Side-chain changes in a nanobody against a bacterial rhodanese-like protein

The starting design is a 118-residue nanobody modelled against a bacterial rhodanese-like domain-containing protein, lying across its strands and neighbouring loops. All structures and binding effects here are computed, not measured.

Target: MLIVDTMPKKDSYDKEHIPGAVQFEFPIEEMKEMSAEQQAAFGKLLGADKARLIVVYCGFPKCGRSHNGAVWAKKLGYANVVRYVGGIKAWNEADYPVAKEQ

Starting design: QVQLQESGGGLVQAGGSLRLSCAASGYDVSDNYEGWYRQAPGKEREFVAAILIGGVTFYADSVKGRFTISRDNAKNTVYLQMNSLKPEDTAVYYCAASELDGPELAYWGQGTQVTVSS

A model of the two together, with the target as the first chain:
């Protein structure tokens, strides 16, 4: 499986993320279009195995970033995409371990 | 070295149940992400179920409500309880583990055959 943190790198991911998560920022607002360059970059991150489980998350249940991440992963042809709806907030409230960069 | 060994497959009638086991060595199941995938002949590998650190679980829509993934940390083993089995569930079932340092390193078991007859 692949876990994708959809939050900003410097202000969020580098400070705290789910262990093993990779990062690709999505906006909070509905992302109706994604440039070909952005689609290629996201597809490269997600990898060649279109059947692998992709888990997307952001900060909390109403965060639009992970919704955008899930929608575009599905548009790129990934069959198995789920949202971890509770996000990093729920992860921290359960006192699960976190990772950071540096 | 990480090794994953599946067991518990076999032939079962439609509506029946099986429990698959995945015994791990060389890493702790409590510190990693584990999943079950399946592959029928001539088809692509399909995600079935996954369990994250702390016990957060995900299921494919086709098995939700029928299959349950669980983990026994004391036995270093991951399970897939399969209930209400259908002929469409016939496949080789693979246990997989993902290292926390990224998507490049995945470990796979050898597979166990599940055959569901009508």
């Amino acid at each position: 499986m692949l876990i994708v943190d959809t939050m900003p790198k410097k202000d969020s991911y580098d400070k705290e993320h789910i262990p093993g998560a990779v990062q690709f920022e999505f906006p909070i607002e509905e992302m109706k279009e994604m440039s070909a360059e952005q689609q290629a970059a996201f597809g490269k991150l997600l990898g060649a195995d279109k059947a692998r489980l992709i888990v997307v998350y952001c900060g909390f249940p109403k965060c639009g970033r992970s919704h955008n991440g899930a929608v575009w992963a599905k548009k790129l042809g990934y069959a198995n995409v789920v949202r971890y709806v509770g996000g990093i907030k729920a992860w921290n409230e359960a006192d699960y371990p976190v990772a950071k960069e540096q | 070295q990480v090794q994953l060994q599946e067991s518990g497959g076999g032939l079962v009638q439609a509506g029946g149940s099986l429990r698959l086991s995945c015994a791990a060595s060389g890493y702790d199941v409590s510190d990693n992400y584990e999943g079950w995938y399946r592959q029928a002949p001539g088809k692509e590998r399909e995600f079935v179920a996954a369990i994250l650190i702390g016990g957060v679980t995900f299921y494919a829509d086709s098995v939700k409500g029928r299959f349950t993934i669980s983990r026994d940390n004391a036995k270093n083993t991951v399970y897939l309880q399969m209930n209400s089995l259908k002929p469409e569930d016939t496949a080789v079932y693979y246990c997989a583990a993902s290292e926390l340092d990224g998507p490049e390193l995945a470990y796979w078991g050898q597979g166990t055959q599940v055959t569901v007859s009508s």

Numbering is sequential along each chain, not by an antibody scheme. Binder Tyr33 in CDR1 meets target Met1, Ile3 and Pro19. CDR2 covers a largely hydrophobic patch including target Val55, Tyr84, Trp91 and Tyr96, while CDR3 reaches Met1, Leu2, Pro19 and Gly20. In the framework, Arg45 forms a salt bridge with target Asp49, and Phe47 rests on target Leu53 and Asn80. Each variant changes the template, the best design so far, and is compared with it.

Would dropping S98A+P103L from the panel mean missing a better binder?

Result: No, predicted binding declines sharply. In CDR3, Ser98 hydrogen-bonds to the target's Met1 backbone and Pro103 rests on target Leu2. The variant, which has no reliable pose, gives up both a hydroxyl and a loop-stiffening ring, and either could matter.

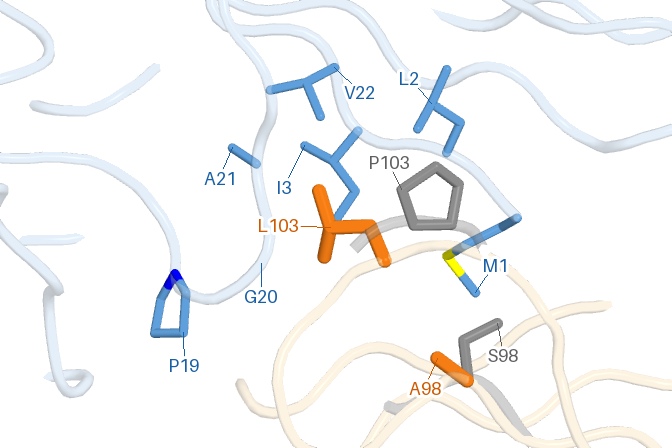
S98A+P103L laid onto the template's pose near target Met1 and Leu2, with old side chains gray, new ones orange and target residues blue. These views use one predicted model apiece and draw its polar contacts as dashes; the text counts only contacts that most of the models share.

Is the L52R+P103W version a better binder than the template?

Result: No, it is predicted to be far poorer, and its placement is uncertain. CDR2's Leu52 lies against target Met1 and Ile3, greasy neighbours for a charged arginine. Tryptophan may also be too bulky to replace Pro103 beside target Leu2.

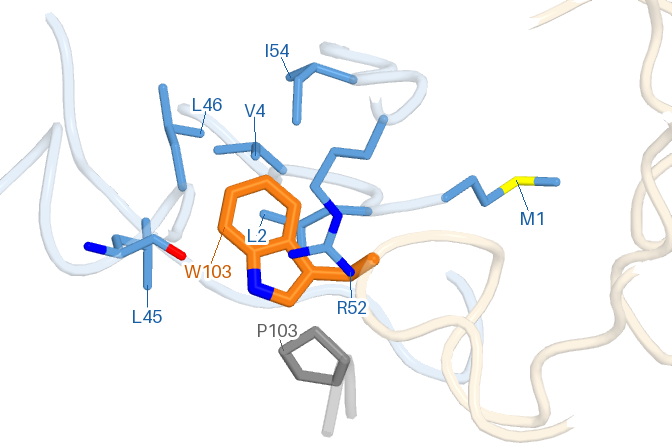
P103W laid onto the template's pose near target Met1, Leu2 and Arg52.

Is L52I an improvement or a regression?

Result: A predicted regression, with no dependable pose. Isoleucine matches leucine in size and greasiness but branches closer to the backbone, so the fit against target Met1 and Ile3 probably depends on shape.

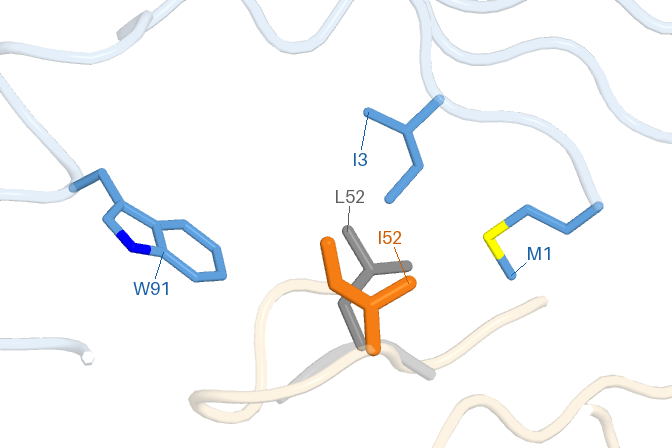
L52I beside target Met1, Ile3 and Trp91.

Does F58Y+S98V lose affinity for the target?

Result: Yes, the predicted loss is large, and no convincing pose emerges. Tyrosine adds a hydroxyl where CDR2's Phe58 meets target Val55, Val82 and Tyr84, while valine removes the one Ser98 offers the target's Met1 backbone. Their effects cannot be separated.

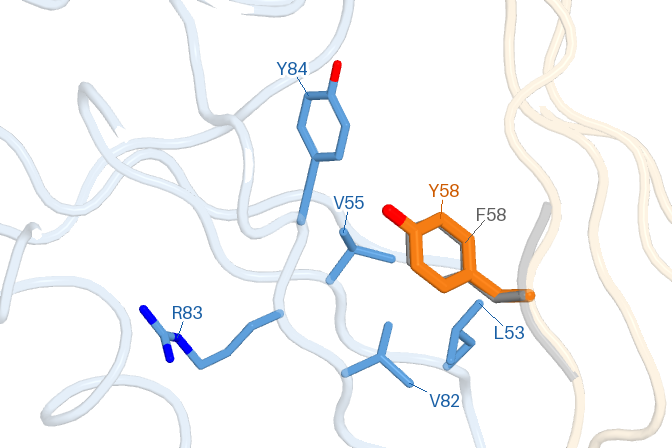
F58Y laid onto the template's pose near target Val55, Val82 and Tyr84.

Would leaving out I53V+V56L mean overlooking a better binder?

Result: No, modelled binding falls steeply. In CDR2, Ile53 contacts target Pro19 and Trp91, and Val56 contacts target Tyr84 and Tyr96. One side chain shrinks and the other grows, but without a trustworthy pose the cause stays open.

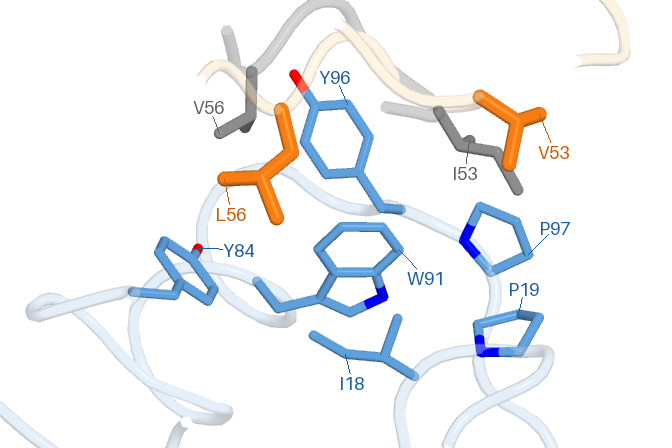
I53V+V56L among target Pro19, Tyr84, Trp91 and Tyr96.

Does Y33F+G54P make a better binder than the template?

Result: No, a poorer one in the prediction, with its pose unresolved. Phenylalanine lacks the hydroxyl that presumably makes Tyr33's hydrogen bond to the target's Pro19 backbone. Proline also constrains CDR2 where Gly54's backbone bonds to target Tyr96.

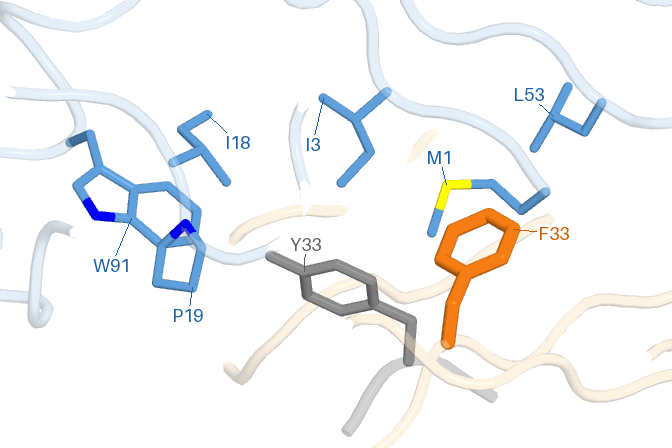
Y33F beside target Met1, Ile3 and Pro19.

For binding, is E34P+I53T a step forward or back?

Result: Neither; it is predicted to perform on par. Binder position 34 in CDR1 only grazes target Met1 with either residue. Thr53 keeps target Trp91 and trades Pro19 for Pro97, suggesting some room for polarity here.

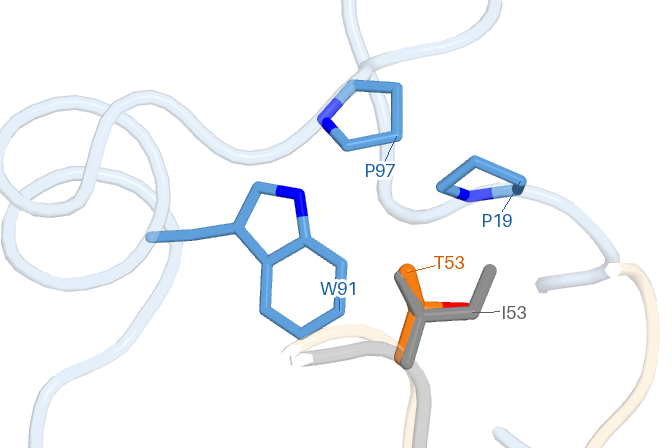
I53T beside target Pro19, Trp91 and Pro97.

Does Y33I+I53V give up affinity?

Result: Yes, computed affinity drops greatly, and the binder finds no reliable position. Isoleucine offers neither Tyr33's ring nor its hydroxyl, and valine shortens binder residue 53. Both may loosen the hold around target Pro19.

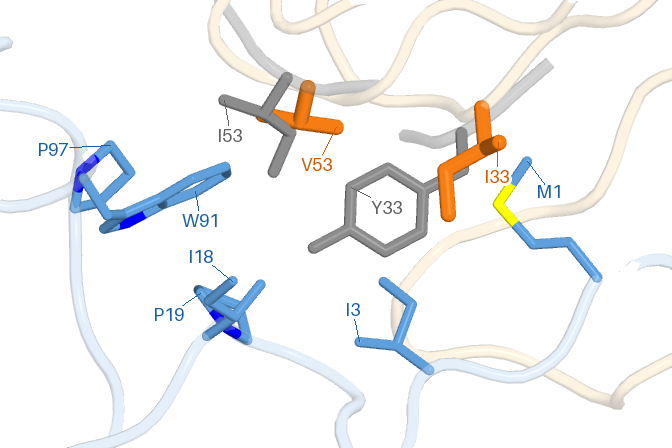
Y33I+I53V near target Ile3, Pro19 and Trp91.

Would a panel without L52N+I53D be missing a better binder?

Result: No, predicted binding is much weaker, with no settled pose. An amide and a carboxylate replace hydrocarbon facing target Met1, Ile3, Pro19 and Trp91, a surface that probably cannot repay the cost of stripping their water.

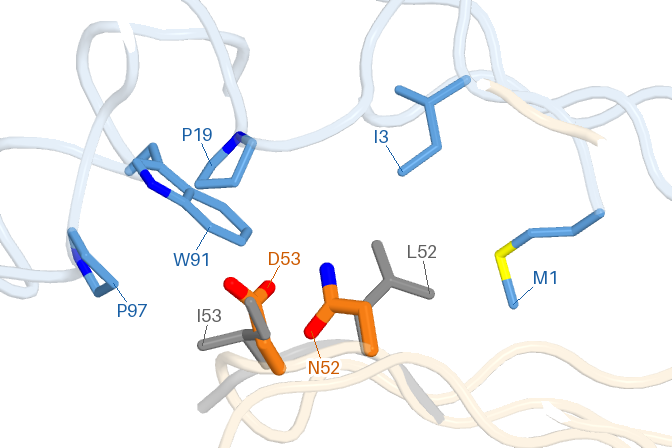
L52N+I53D laid onto the template's pose near target Met1, Ile3, Pro19 and Trp91.

Is the G54P+F58L version better than the template?

Result: No, they are predicted to be on par. Pro54 retains the backbone hydrogen bond to target Tyr96 and adds packing there, while Leu58 keeps target Val55 and Tyr84 but loses Val82. Binder Tyr37 and Ile53 pick up target Leu53 and Tyr96 respectively, perhaps offsetting the loss of Ser98's hydrogen bond. Proline's tolerance here casts suspicion on Y33F in the earlier pair.

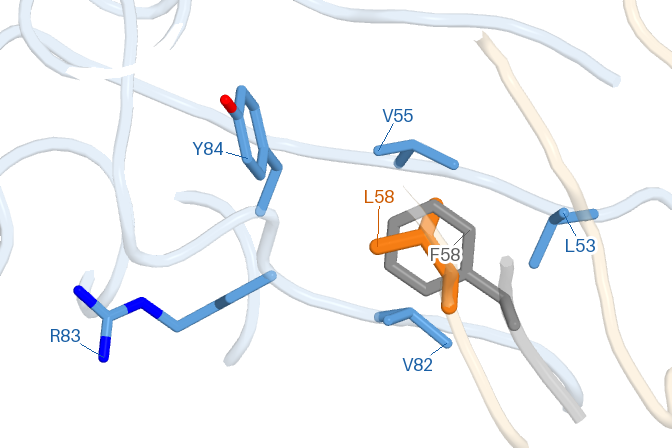
F58L beside target Val55, Val82 and Tyr84.

Is Y33D+I53V an improvement or a regression?

Result: A large predicted regression, with no credible pose. Aspartate puts a short, charged group where Tyr33's ring covers target Met1, Ile3 and Pro19. That looks unsuitable, although I53V, never tested alone, may contribute.

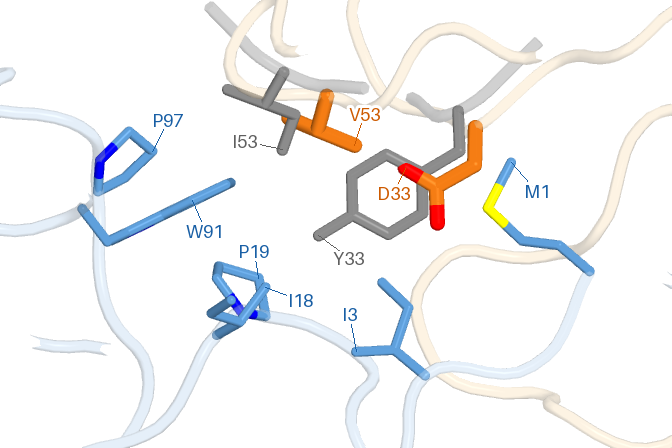
Y33D+I53V near target Met1, Pro19 and Trp91.

Does L52F+L100N cost affinity?

Result: Yes, a great deal in the model, which cannot place it securely. Phenylalanine may crowd Leu52's site on target Met1 and Ile3. Asparagine makes CDR3 polar where Leu100 leans on target Pro19 and bonds backbone to backbone with Gly20.

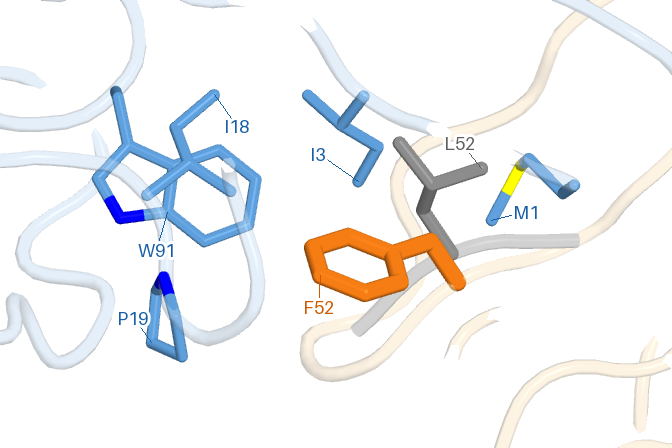
L52F beside target Met1, Ile3 and Trp91.

Would dropping E99L mean missing a better binder?

Result: Yes, it is predicted to bind better and becomes the template. Neither glutamate nor leucine at this CDR3 position touches the target steadily, so contacts do not explain the gain.

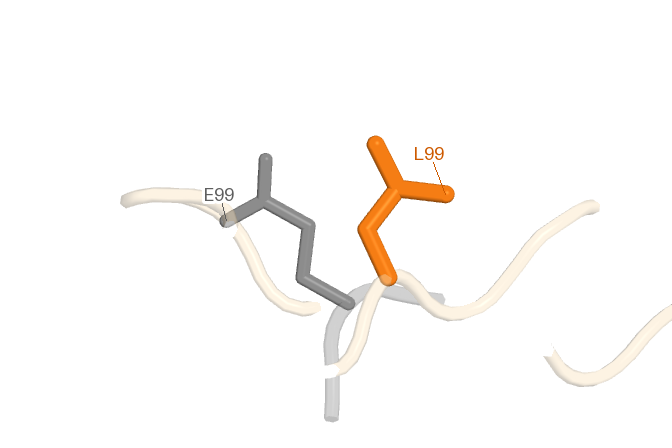
E99L, with no target residue close enough to draw.

Is the S98T version better than this template?

Result: Yes, it is the better predicted binder and is carried forward. Threonine preserves the hydrogen bond to the target's Met1 backbone, and binder Arg45 gains contact with target Ala51. The added methyl may steady CDR3 while retaining the hydroxyl that alanine and valine lack.

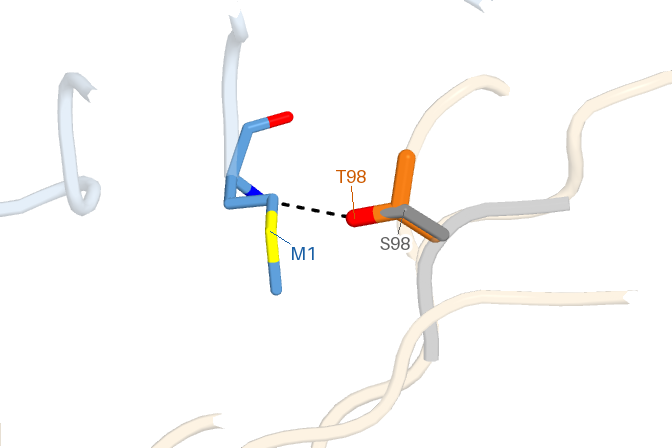
S98T beside target Met1.

Does V56L+A106E move binding forward or back?

Result: Forward, by prediction, and both changes join the template. Leu56 keeps the target Tyr84 and Trp91 contacts that Val56 makes in the template, but loses Tyr96. In CDR3, Ala106 has no steady contact, whereas Glu106 hydrogen-bonds to the target's Met1 backbone and forms a salt bridge with target Arg52, despite the like charge of target Asp49 nearby. These bonds are a plausible explanation, but neither change is isolated.

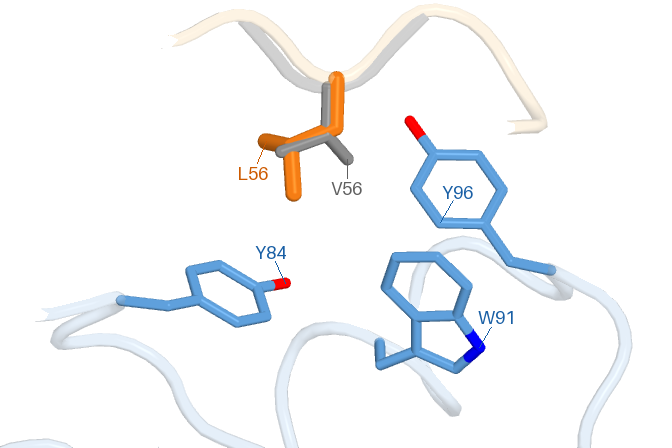
V56L beside target Tyr84, Trp91 and Tyr96.

Does F58L+L100V lose affinity?

Result: No, it gains predicted affinity, and the pair is kept. Leu58 holds target Val55 but relinquishes Val82 and Tyr84. Val100 stays on target Pro19, and binder Tyr33 regains packing there. Smaller side chains may let the loops settle closer, though the credit cannot be divided.

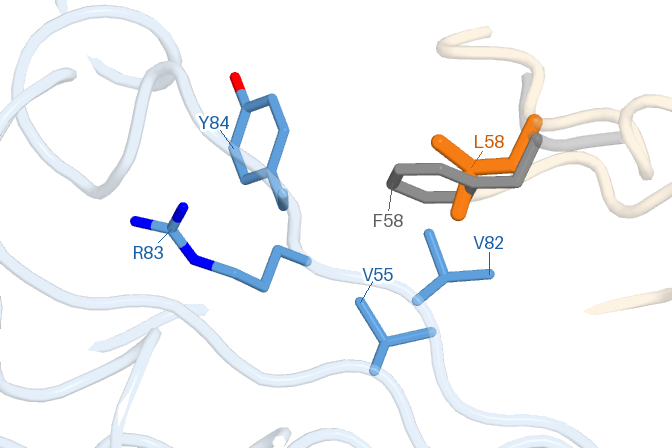
F58L near target Val55, Val82 and Tyr84.

Would omitting E104G mean passing over a better binder?

Result: No, predicted binding is about the same, so the template stays. Glu104 in CDR3 hydrogen-bonds through its backbone to target Arg52, which glycine only brushes. Neither that bond nor the acidic side chain seems essential.

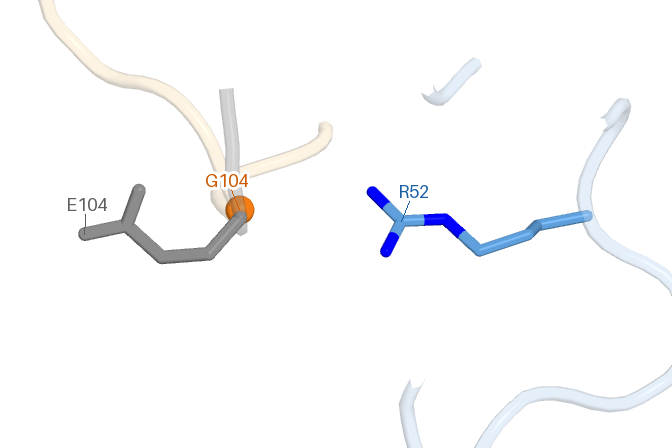
E104G beside target Arg52.

Is the Y33W version better than the template?

Result: No, it is predicted to be far poorer. Trp33 still covers target Met1 and Ile3 but shifts from Pro19 to Gly20, losing the hydrogen bond to the Pro19 backbone. Binder Ala50's new contact with target Met1 does not compensate. Tyrosine's particular shape and hydroxyl therefore seem to matter.

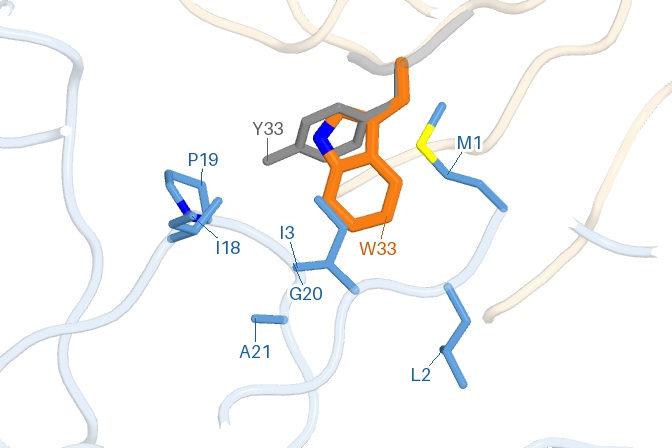
Y33W among target Met1, Ile3, Pro19 and Gly20.

The best design overall carries V56L+F58L+S98T+E99L+L100V+A106E. It is predicted to bind far better than the start, with a confidently modelled interface.

Final design: QVQLQESGGGLVQAGGSLRLSCAASGYDVSDNYEGWYRQAPGKEREFVAAILIGGLTLYADSVKGRFTISRDNAKNTVYLQMNSLKPEDTAVYYCAATLVDGPELEYWGQGTQVTVSS

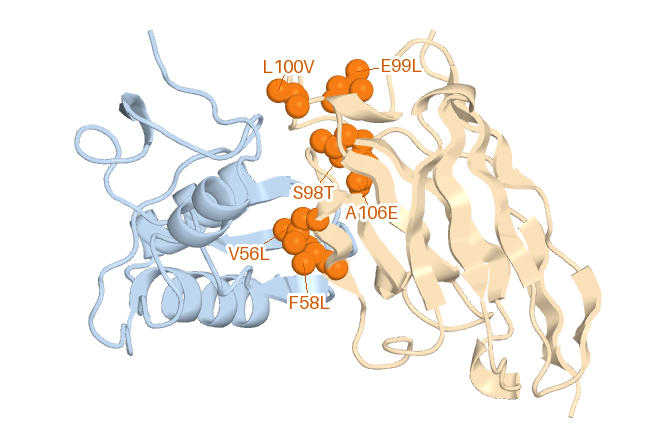
The final complex, with the target pale blue, the binder pale orange and side chains that differ from the start as orange spheres.

The predictions favor tyrosine at binder position 33, covering target Met1, Ile3 and Pro19 and bonding to the Pro19 backbone, and leucine at 52 against target Met1 and Trp91. Moderate aliphatic side chains suit the remaining hydrophobic surface: binder Ile53 on target Pro19, Trp91 and Pro97, Leu56 on Tyr84, Trp91 and Tyr96, Leu58 on Val55, and Val100 on Pro19. Leucine is also favored at binder position 99, for reasons unknown.

On the polar side, the models favor binder Thr98 and Glu106, both engaging the target's Met1 backbone and Arg52. Framework Arg45 pairs with target Asp49, and Tyr37 and Phe47 rest on target Leu53, though none of these three is varied.

The predictions argue against replacing binder Tyr33 or Leu52, even with close relatives. More tentatively, since the evidence comes from paired changes, they discourage charged groups on the hydrophobic patch, valine at binder position 53, removing the hydroxyl at 98 and putting bulky residues in place of Pro103.